# Editing an antibody against a THAP4-like beta-barrel

The target is a THAP4-like heme-binding beta-barrel domain-containing protein from Dictyosteliales.

Target sequence: MNIHSNISKFAFILGKWSGKGEGIYPTIQSFKYTEEMEFTTNGKPFIAYQQKTWNDQGSPLHCESGYLRFPPNGSIEWVISEPTGVTEIYEGRVENSDNGDTIKICFKLTNIQRTPTAKAPHTTNVHRNLVYNSKNNTLSYYLDMATEKTVELTRHLEAHFEKKN

Starting antibody Fv, numbered sequentially along each chain: VH: EVQLLESGGGLVQPGGSLRLSCAASGFDEDYYYGMWVRQAPGKGLEWVSGILWRMGIKVYADSVKGRFTISRDNSKNTLYLQMNSLRAEDTAVYYCAYVELPPSSVDPEEIWGQGTMVTVSS VL: DIQMTQSPSTLSASVGDRVTITCRASQSIKSNLAWYQQKPGKAPKLLIYKASNLQSGVPSRFSGSGSGTEFTLTISSLQPDDFATYYCQQNYSPQTFGQGTKVEIK

Here is the predicted structure of the unmutated complex.
């Protein structure tokens, strides 16, 4: 398998991850779902990303896709497209834990655009975090959002994955 | 303009059935949580049931589980509440409501109907 | 079920008064509490979500506070338009409402 040198230190993320996600809402109860994330490479200096969710009966719900990019400046970029007509661009940085067992990549929204017919979210800030734990080979995903109305970053999505063979 | 219109209320005997309808216009409810909330005369609000359409999840208050069924007809943009085995304590005004979901939903936009009266009496 | 208890059940106040309504949860709901206003013959209207966030279009005289099991809704200077019944609602689990507080303006 050819892994470009620009992405080699992120090889731990490659593959398919499966687990449970939870949507957290302001006036209704949270709901759980099944989630997969898949990260693939073709030897080029980027990682392809695909995400899918299912309900508890196995029916498909939501998906998104995009790319992780690794420009020479040492940042990580995450470009995400959604079937709702929204495109999101993030800039990320790696943060390690004090003990070195955890790799956290903290992504902050830098641009959000939508097609003319897509609903206009009033998002002012979004953080997406990926947390890899090398001791148990697990991946966690967290999404926090803020708007002009809800100015504090508020947890909206959380998911916990194990590597799928 | 987004509007909700409930219908299907009326007088019914104990043990009977009714189907409430909530017609929606002016929005794509695929991105909403749909719910029914009832209010007995002179009493407070009670959440009855909800449907998270995109996740295929239906939830019910304990007081109505097994008797009520929430559903949606995509072709008619209509939320339903099928009420079976009705009891006197089900007498209430029934409101339908929609709550907007992510990705834009950390600010809760809610749309409420005007309510429809259900009376369960011999 | 998480039970929500409001106090008082009825409150009489004059225009300009500071009004406080409390809501107590039977177990911790963190900040998963909303406040609704309902006027006679009308559907409920969301005022506050996540304990302290003011909904768009709601006057700034309304505020919410609290976490865990105890929450308050405050109207800093009561106006004639504030005659209504107020409900708290938890959404940590399947939604439940308090029994309501009727605010009467003298």

Every structure and every effect on binding here is a computer prediction, not a measurement.

## Around the third loops

Problem. Heavy-chain P102 rests on target Y25 and H156, while heavy-chain D107 hydrogen-bonds to target T147 and T150. Do P102A and D107E improve predicted binding over the starting design?

Solution. No, predicted binding stays roughly where it was, and the edits are dropped. A102 only grazes the target and E107 has no steady contact. New hydrogen bonds to the backbone of the target's 24–28 loop may compensate.

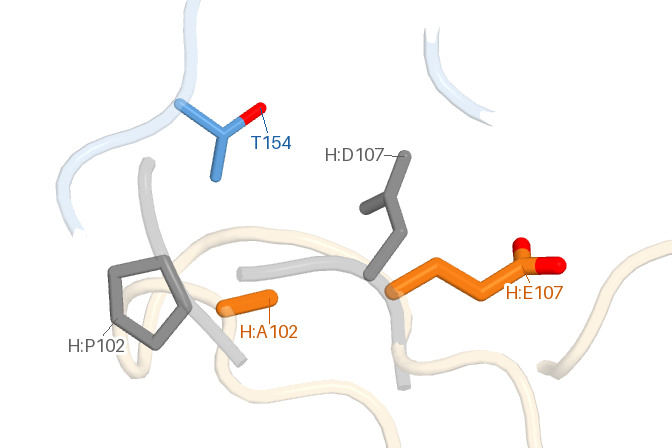
Heavy-chain P102A and D107E near target T154, with the old binder laid onto the new pose (old side chains gray, new orange, target blue). In every panel, a dashed line is a polar contact in that particular model; only those that persist from model to model count as bonds in the text.

Problem. Heavy-chain V59 brushes target Q29 and F31, and heavy-chain V106 touches target M145. Do V59W and V106L make a weaker binder?

Solution. Not weaker, just equivalent in the prediction, so neither is kept. W59 lies against Q29 and F31, and L106 also reaches target A146, T147 and H156. The extra contact does not explain the unchanged result.

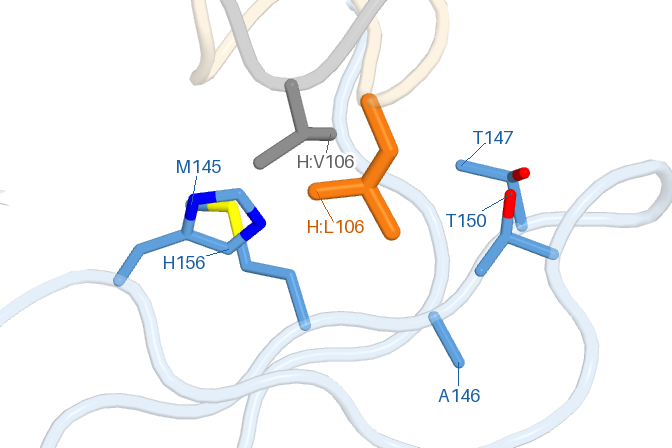
Heavy-chain V106L with target M145, A146, T147, T150 and H156.

Problem. Heavy-chain P103 skims target E82, T123 and M145, and light-chain P94 leans on target Q29. Is the P103H, P94T variant predicted to bind more strongly?

Solution. No, it appears comparable and is set aside. Both new residues make only glancing contact, while light-chain N91 and Q95 gain hydrogen bonds to Q29. Neither proline seems essential.

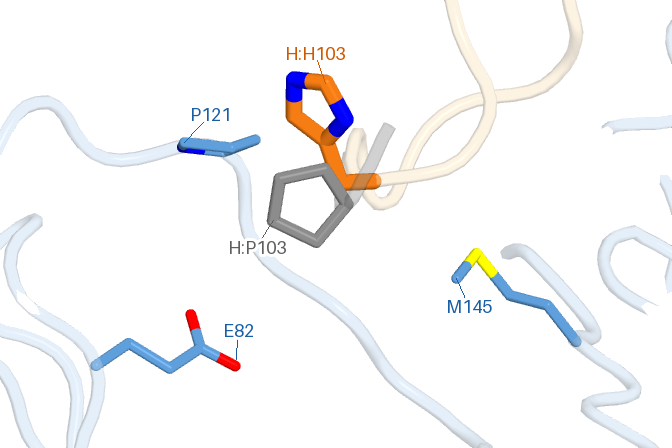
Heavy-chain P103H with target E82, P121 and M145.

Problem. Heavy-chain G56 grazes target N55 and L61, and heavy-chain D107 bonds to target T147 and T150. Do G56Y and D107Y make the antibody stick better?

Solution. No, predicted binding holds level, and the starting design stays. Y56 merely brushes N55, while Y107 loses the hydrogen bonds but still touches target K149. Aspartate's bonds again look dispensable.

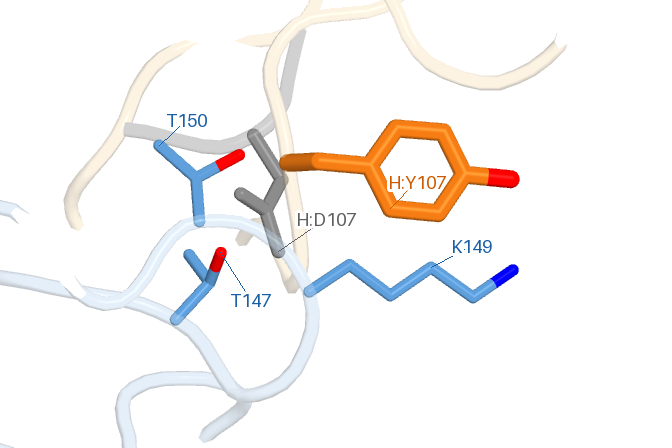
Heavy-chain D107Y with target T147, K149 and T150.

## Around the target's F31 and I28

Problem. Heavy-chain M55 nestles against target F31, Y33 and L61, and heavy-chain E100 just reaches target K119. Do M55L and E100N weaken binding?

Solution. Not weaker, just equivalent as modelled, and neither is retained. L55 keeps only L61, and N100 has no lasting contact. Methionine's reach to the aromatic rings apparently adds little.

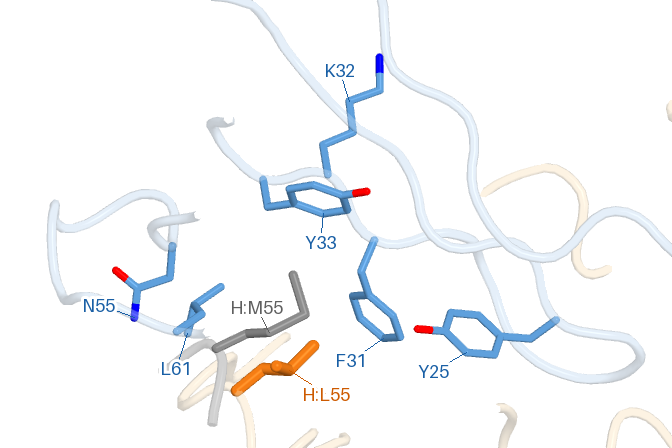
Heavy-chain M55L with target F31, Y33 and L61.

Problem. Heavy-chain V59 brushes target Q29 and F31, and heavy-chain V99 sits against target I28. Is the V59Y, V99W variant predicted to bind more strongly?

Solution. No, it appears to bind far more weakly and is discarded. No reliable pose emerges. Since position 59 has accepted tryptophan, crowding by W99 is the likelier cause, though it is not isolated.

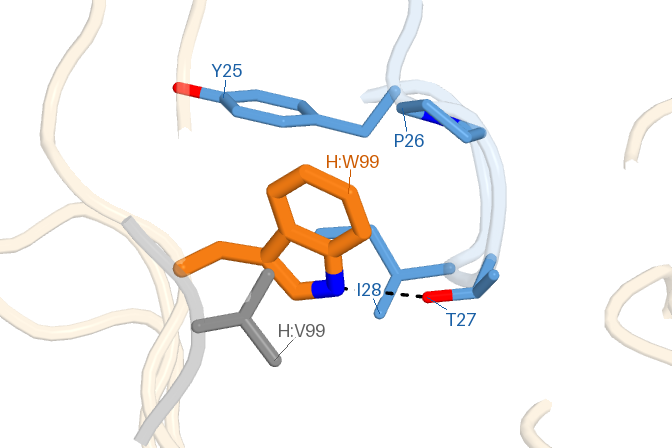
Heavy-chain V99W with target Y25, P26, T27 and I28.

Problem. Heavy-chain Y33 covers target I28 and F31, while light-chain N53 grazes target T150. Do Y33L and N53T improve binding?

Solution. No, they make predicted binding worse and are dropped. The pose is too uncertain to read. Leucine may cover that hydrophobic patch less well than a broad ring, but N53T could contribute.

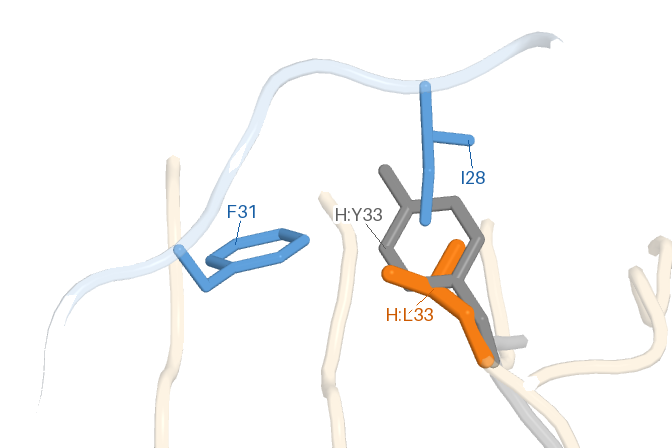
Heavy-chain Y33L with target I28 and F31.

Problem. Light-chain K50 touches target P26, and light-chain Q95 touches target I28. Do K50V and Q95F make a weaker binder?

Solution. Yes, a weaker binder is predicted, so both are rejected. Without a dependable pose, the cause is open. Both edits put hydrophobic groups where flexible polar side chains may fit better.

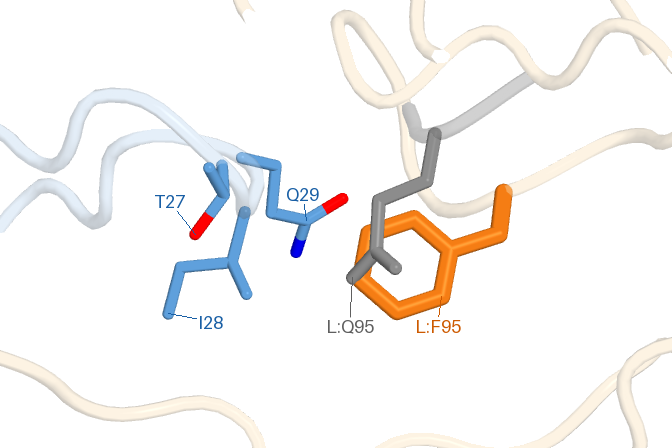
Light-chain Q95F with target T27, I28 and Q29.

Problem. Heavy-chain R54 hydrogen-bonds to target H62, and light-chain S56 touches target K149. Is the R54K, S56N variant predicted to bind more strongly?

Solution. No, it appears comparable, and the starting design remains. K54 only skims target L61 and T84, and N56 skims K149. The arginine's bond to H62 seems expendable.

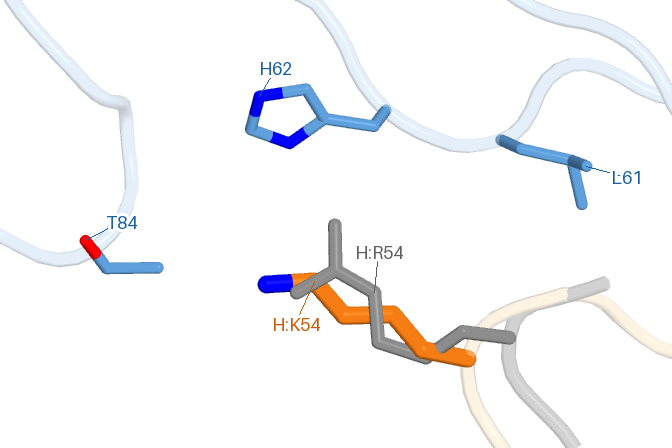
Heavy-chain R54K with target L61, H62 and T84.

## The target's Y25 loop and nearby strands

Problem. Heavy-chain L101 rests on target Y25. Light-chain N91 bonds to the backbone of target P26 and touches target T27 and I28. Do L101V and N91Y make the antibody stick better?

Solution. Yes, they improve predicted binding, giving a new best design so far. V101 keeps Y25, while Y91 gives up the hydrogen bond and lies across P26, T27 and I28. A ring may suit this partly hydrophobic loop, although either edit could be responsible.

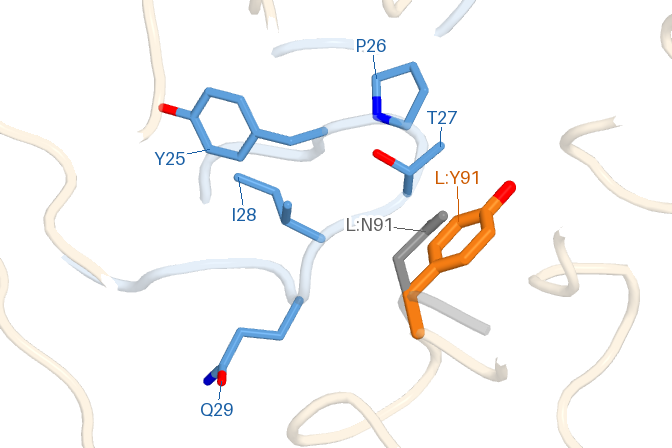
Light-chain N91Y with target Y25 through Q29.

Problem. Heavy-chain Y32 now grazes target K119, and heavy-chain Y33 covers target I28 and F31. Do Y32T and Y33H weaken the best design so far?

Solution. Yes, the variant is predicted to be weaker and is dropped. T32 has no steady contact, and H33 keeps I28 but loses F31. As with leucine, a smaller side chain probably covers the patch less well.

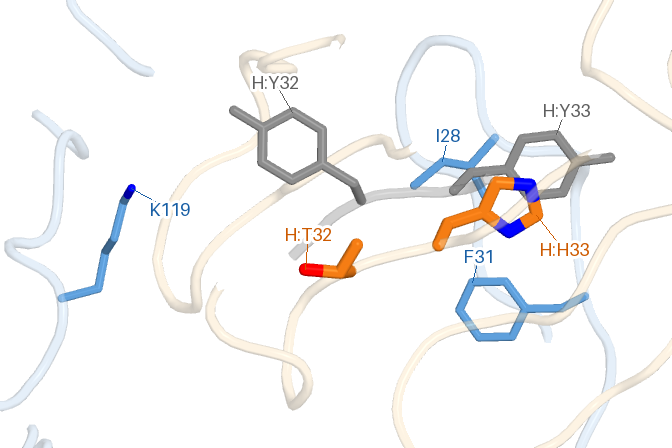
Heavy-chain Y33H and Y32T with target I28, F31 and K119.

Problem. Heavy-chain M55 touches target Y33 and L61, while heavy-chain S104 hydrogen-bonds to target K119 and, through backbone atoms, H122. Is the M55I, S104Y variant predicted to bind more strongly?

Solution. Yes, it appears stronger and becomes the best design so far. I55 keeps L61, and its backbone bonds to target N55. Y104 lies against target L143 and M145 and hydrogen-bonds to target E82 and R128. Tyrosine's ring and hydroxyl plausibly suit this mixed hydrophobic and charged surface, though I55 may share the credit.

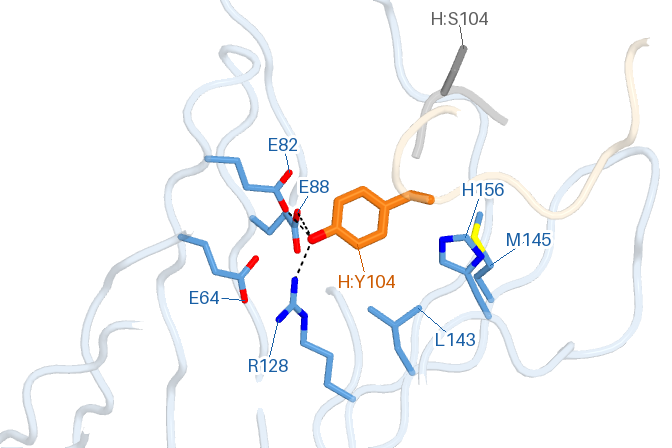
Heavy-chain S104Y with target E82, R128, L143 and M145, the old binder laid onto the new pose.

Problem. Light-chain Y91 spans target P26, T27 and I28, and light-chain Q95 touches I28 and bonds to T27's backbone. Do Y91I and Q95R improve binding?

Solution. No, they make predicted binding far worse and are discarded. No trustworthy pose results. Branched isoleucine may fit the loop poorly, or arginine may be too large, as phenylalanine may have been at 95.

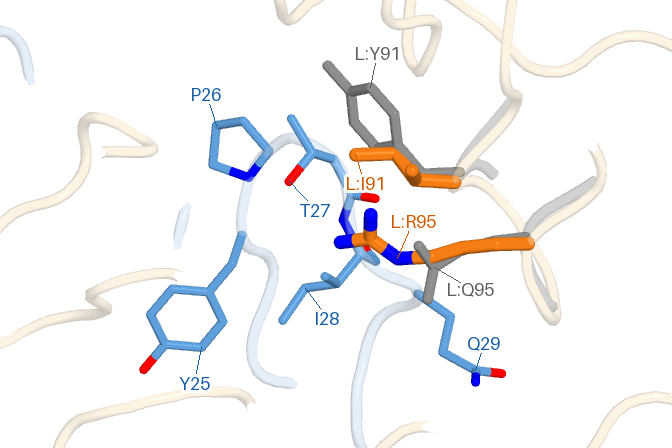
Light-chain Y91I and Q95R with target Y25 through Q29, the variant laid onto the earlier design's pose.

## Interface rim and centre

Problem. Heavy-chain I57 leans on target F31, and light-chain N53 grazes target K149 and T150. Do I57T and N53Q make a weaker binder?

Solution. Not weaker; stronger, in fact, by prediction, and this becomes the best design so far. T57 only brushes F31, and Q53 lightly touches target K149 through E152, which hardly explains the gain. It may be indirect: heavy-chain Y104 now bonds to target H62, and light-chain K50 to the backbone of target L153.

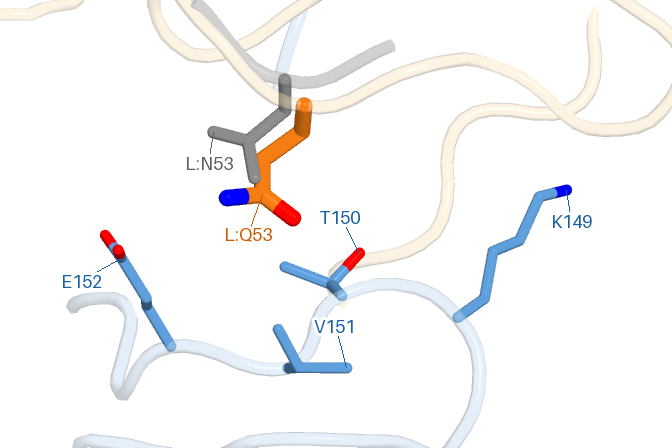
Light-chain N53Q with target K149, T150, V151 and E152.

Problem. Heavy-chain R54 now touches target L61 and bonds to its backbone, while heavy-chain V99 sits against target I28. Is the R54V, V99N variant predicted to bind more strongly?

Solution. No, it appears to bind far more weakly and is rejected. V54 just reaches L61, and N99 trades I28 for hydrogen bonds to target P26 and T27. Heavy-chain backbone bonds to target Y25 disappear. Together with V99W, this suggests that 99 needs a small hydrophobic residue, though R54V may also hurt.

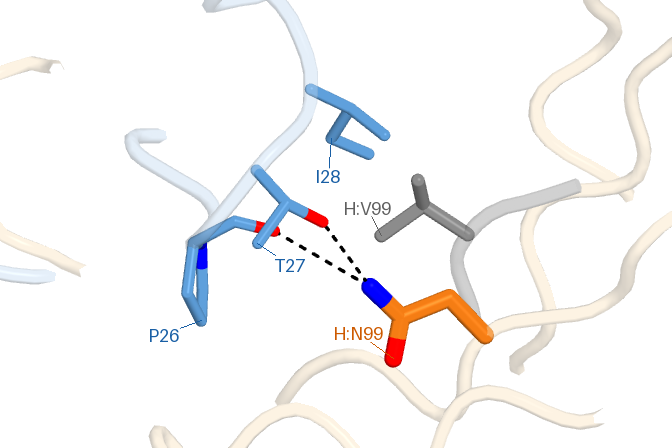
Heavy-chain V99N with target P26, T27 and I28.

Problem. Heavy-chain Y33 covers target I28 and F31 and bonds to target Q29. Heavy-chain V101 holds target Y25 through packing and a backbone hydrogen bond. Do Y33M and V101W make the antibody stick better?

Solution. No, they make predicted binding far worse and are dropped. M33 retains only I28. W101 touches Y25 and target P26, but the backbone bonds to Y25 vanish. Lost aromatic coverage and crowding by tryptophan are both plausible.

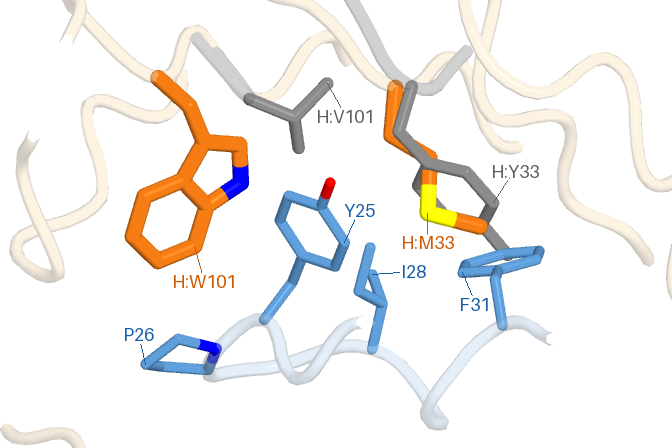
Heavy-chain V101W and Y33M with target Y25, P26, I28 and F31, the old binder laid onto the new pose.

## What this target wants

The overall best design carries heavy-chain M55I, I57T, L101V and S104Y with light-chain N53Q and N91Y. Its predicted binding is far better than the start's, with moderate confidence in the interface.

Final sequence: VH: EVQLLESGGGLVQPGGSLRLSCAASGFDEDYYYGMWVRQAPGKGLEWVSGILWRIGTKVYADSVKGRFTISRDNSKNTLYLQMNSLRAEDTAVYYCAYVEVPPYSVDPEEIWGQGTMVTVSS VL: DIQMTQSPSTLSASVGDRVTITCRASQSIKSNLAWYQQKPGKAPKLLIYKASQLQSGVPSRFSGSGSGTEFTLTISSLQPDDFATYYCQQYYSPQTFGQGTKVEIK

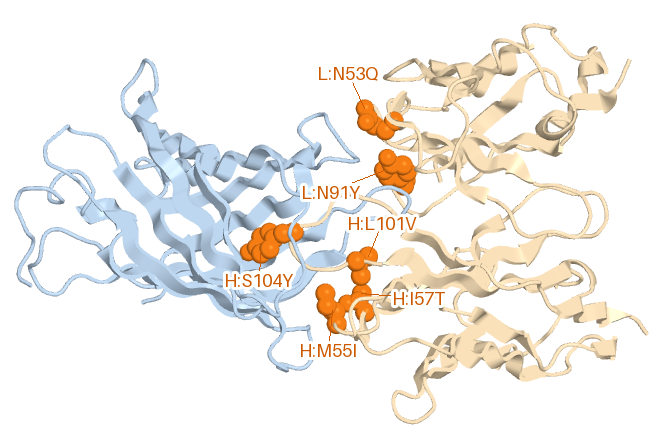
The whole final complex, target pale blue and binder pale orange, with changed side chains as orange spheres.

Because the edits come in pairs, each preference is an inference. The predictions favor a close fit around target Y25 through F31: tyrosines at heavy-chain 33 and light-chain 91, compact valines at heavy-chain 99 and 101, and glutamine at light-chain 95 to bond with the loop's backbone. They also favor tyrosine at heavy-chain 104, with its ring against target L143 and L157 and hydrogen bonds to target H62, E64 and E82.

Heavy-chain 55, 106 and 107 contact the target but tolerate the substitutions tried. The predictions disfavor replacing heavy-chain Y33, putting a bulky or polar residue at heavy-chain 99, and placing large side chains at heavy-chain 101 or light-chain 95.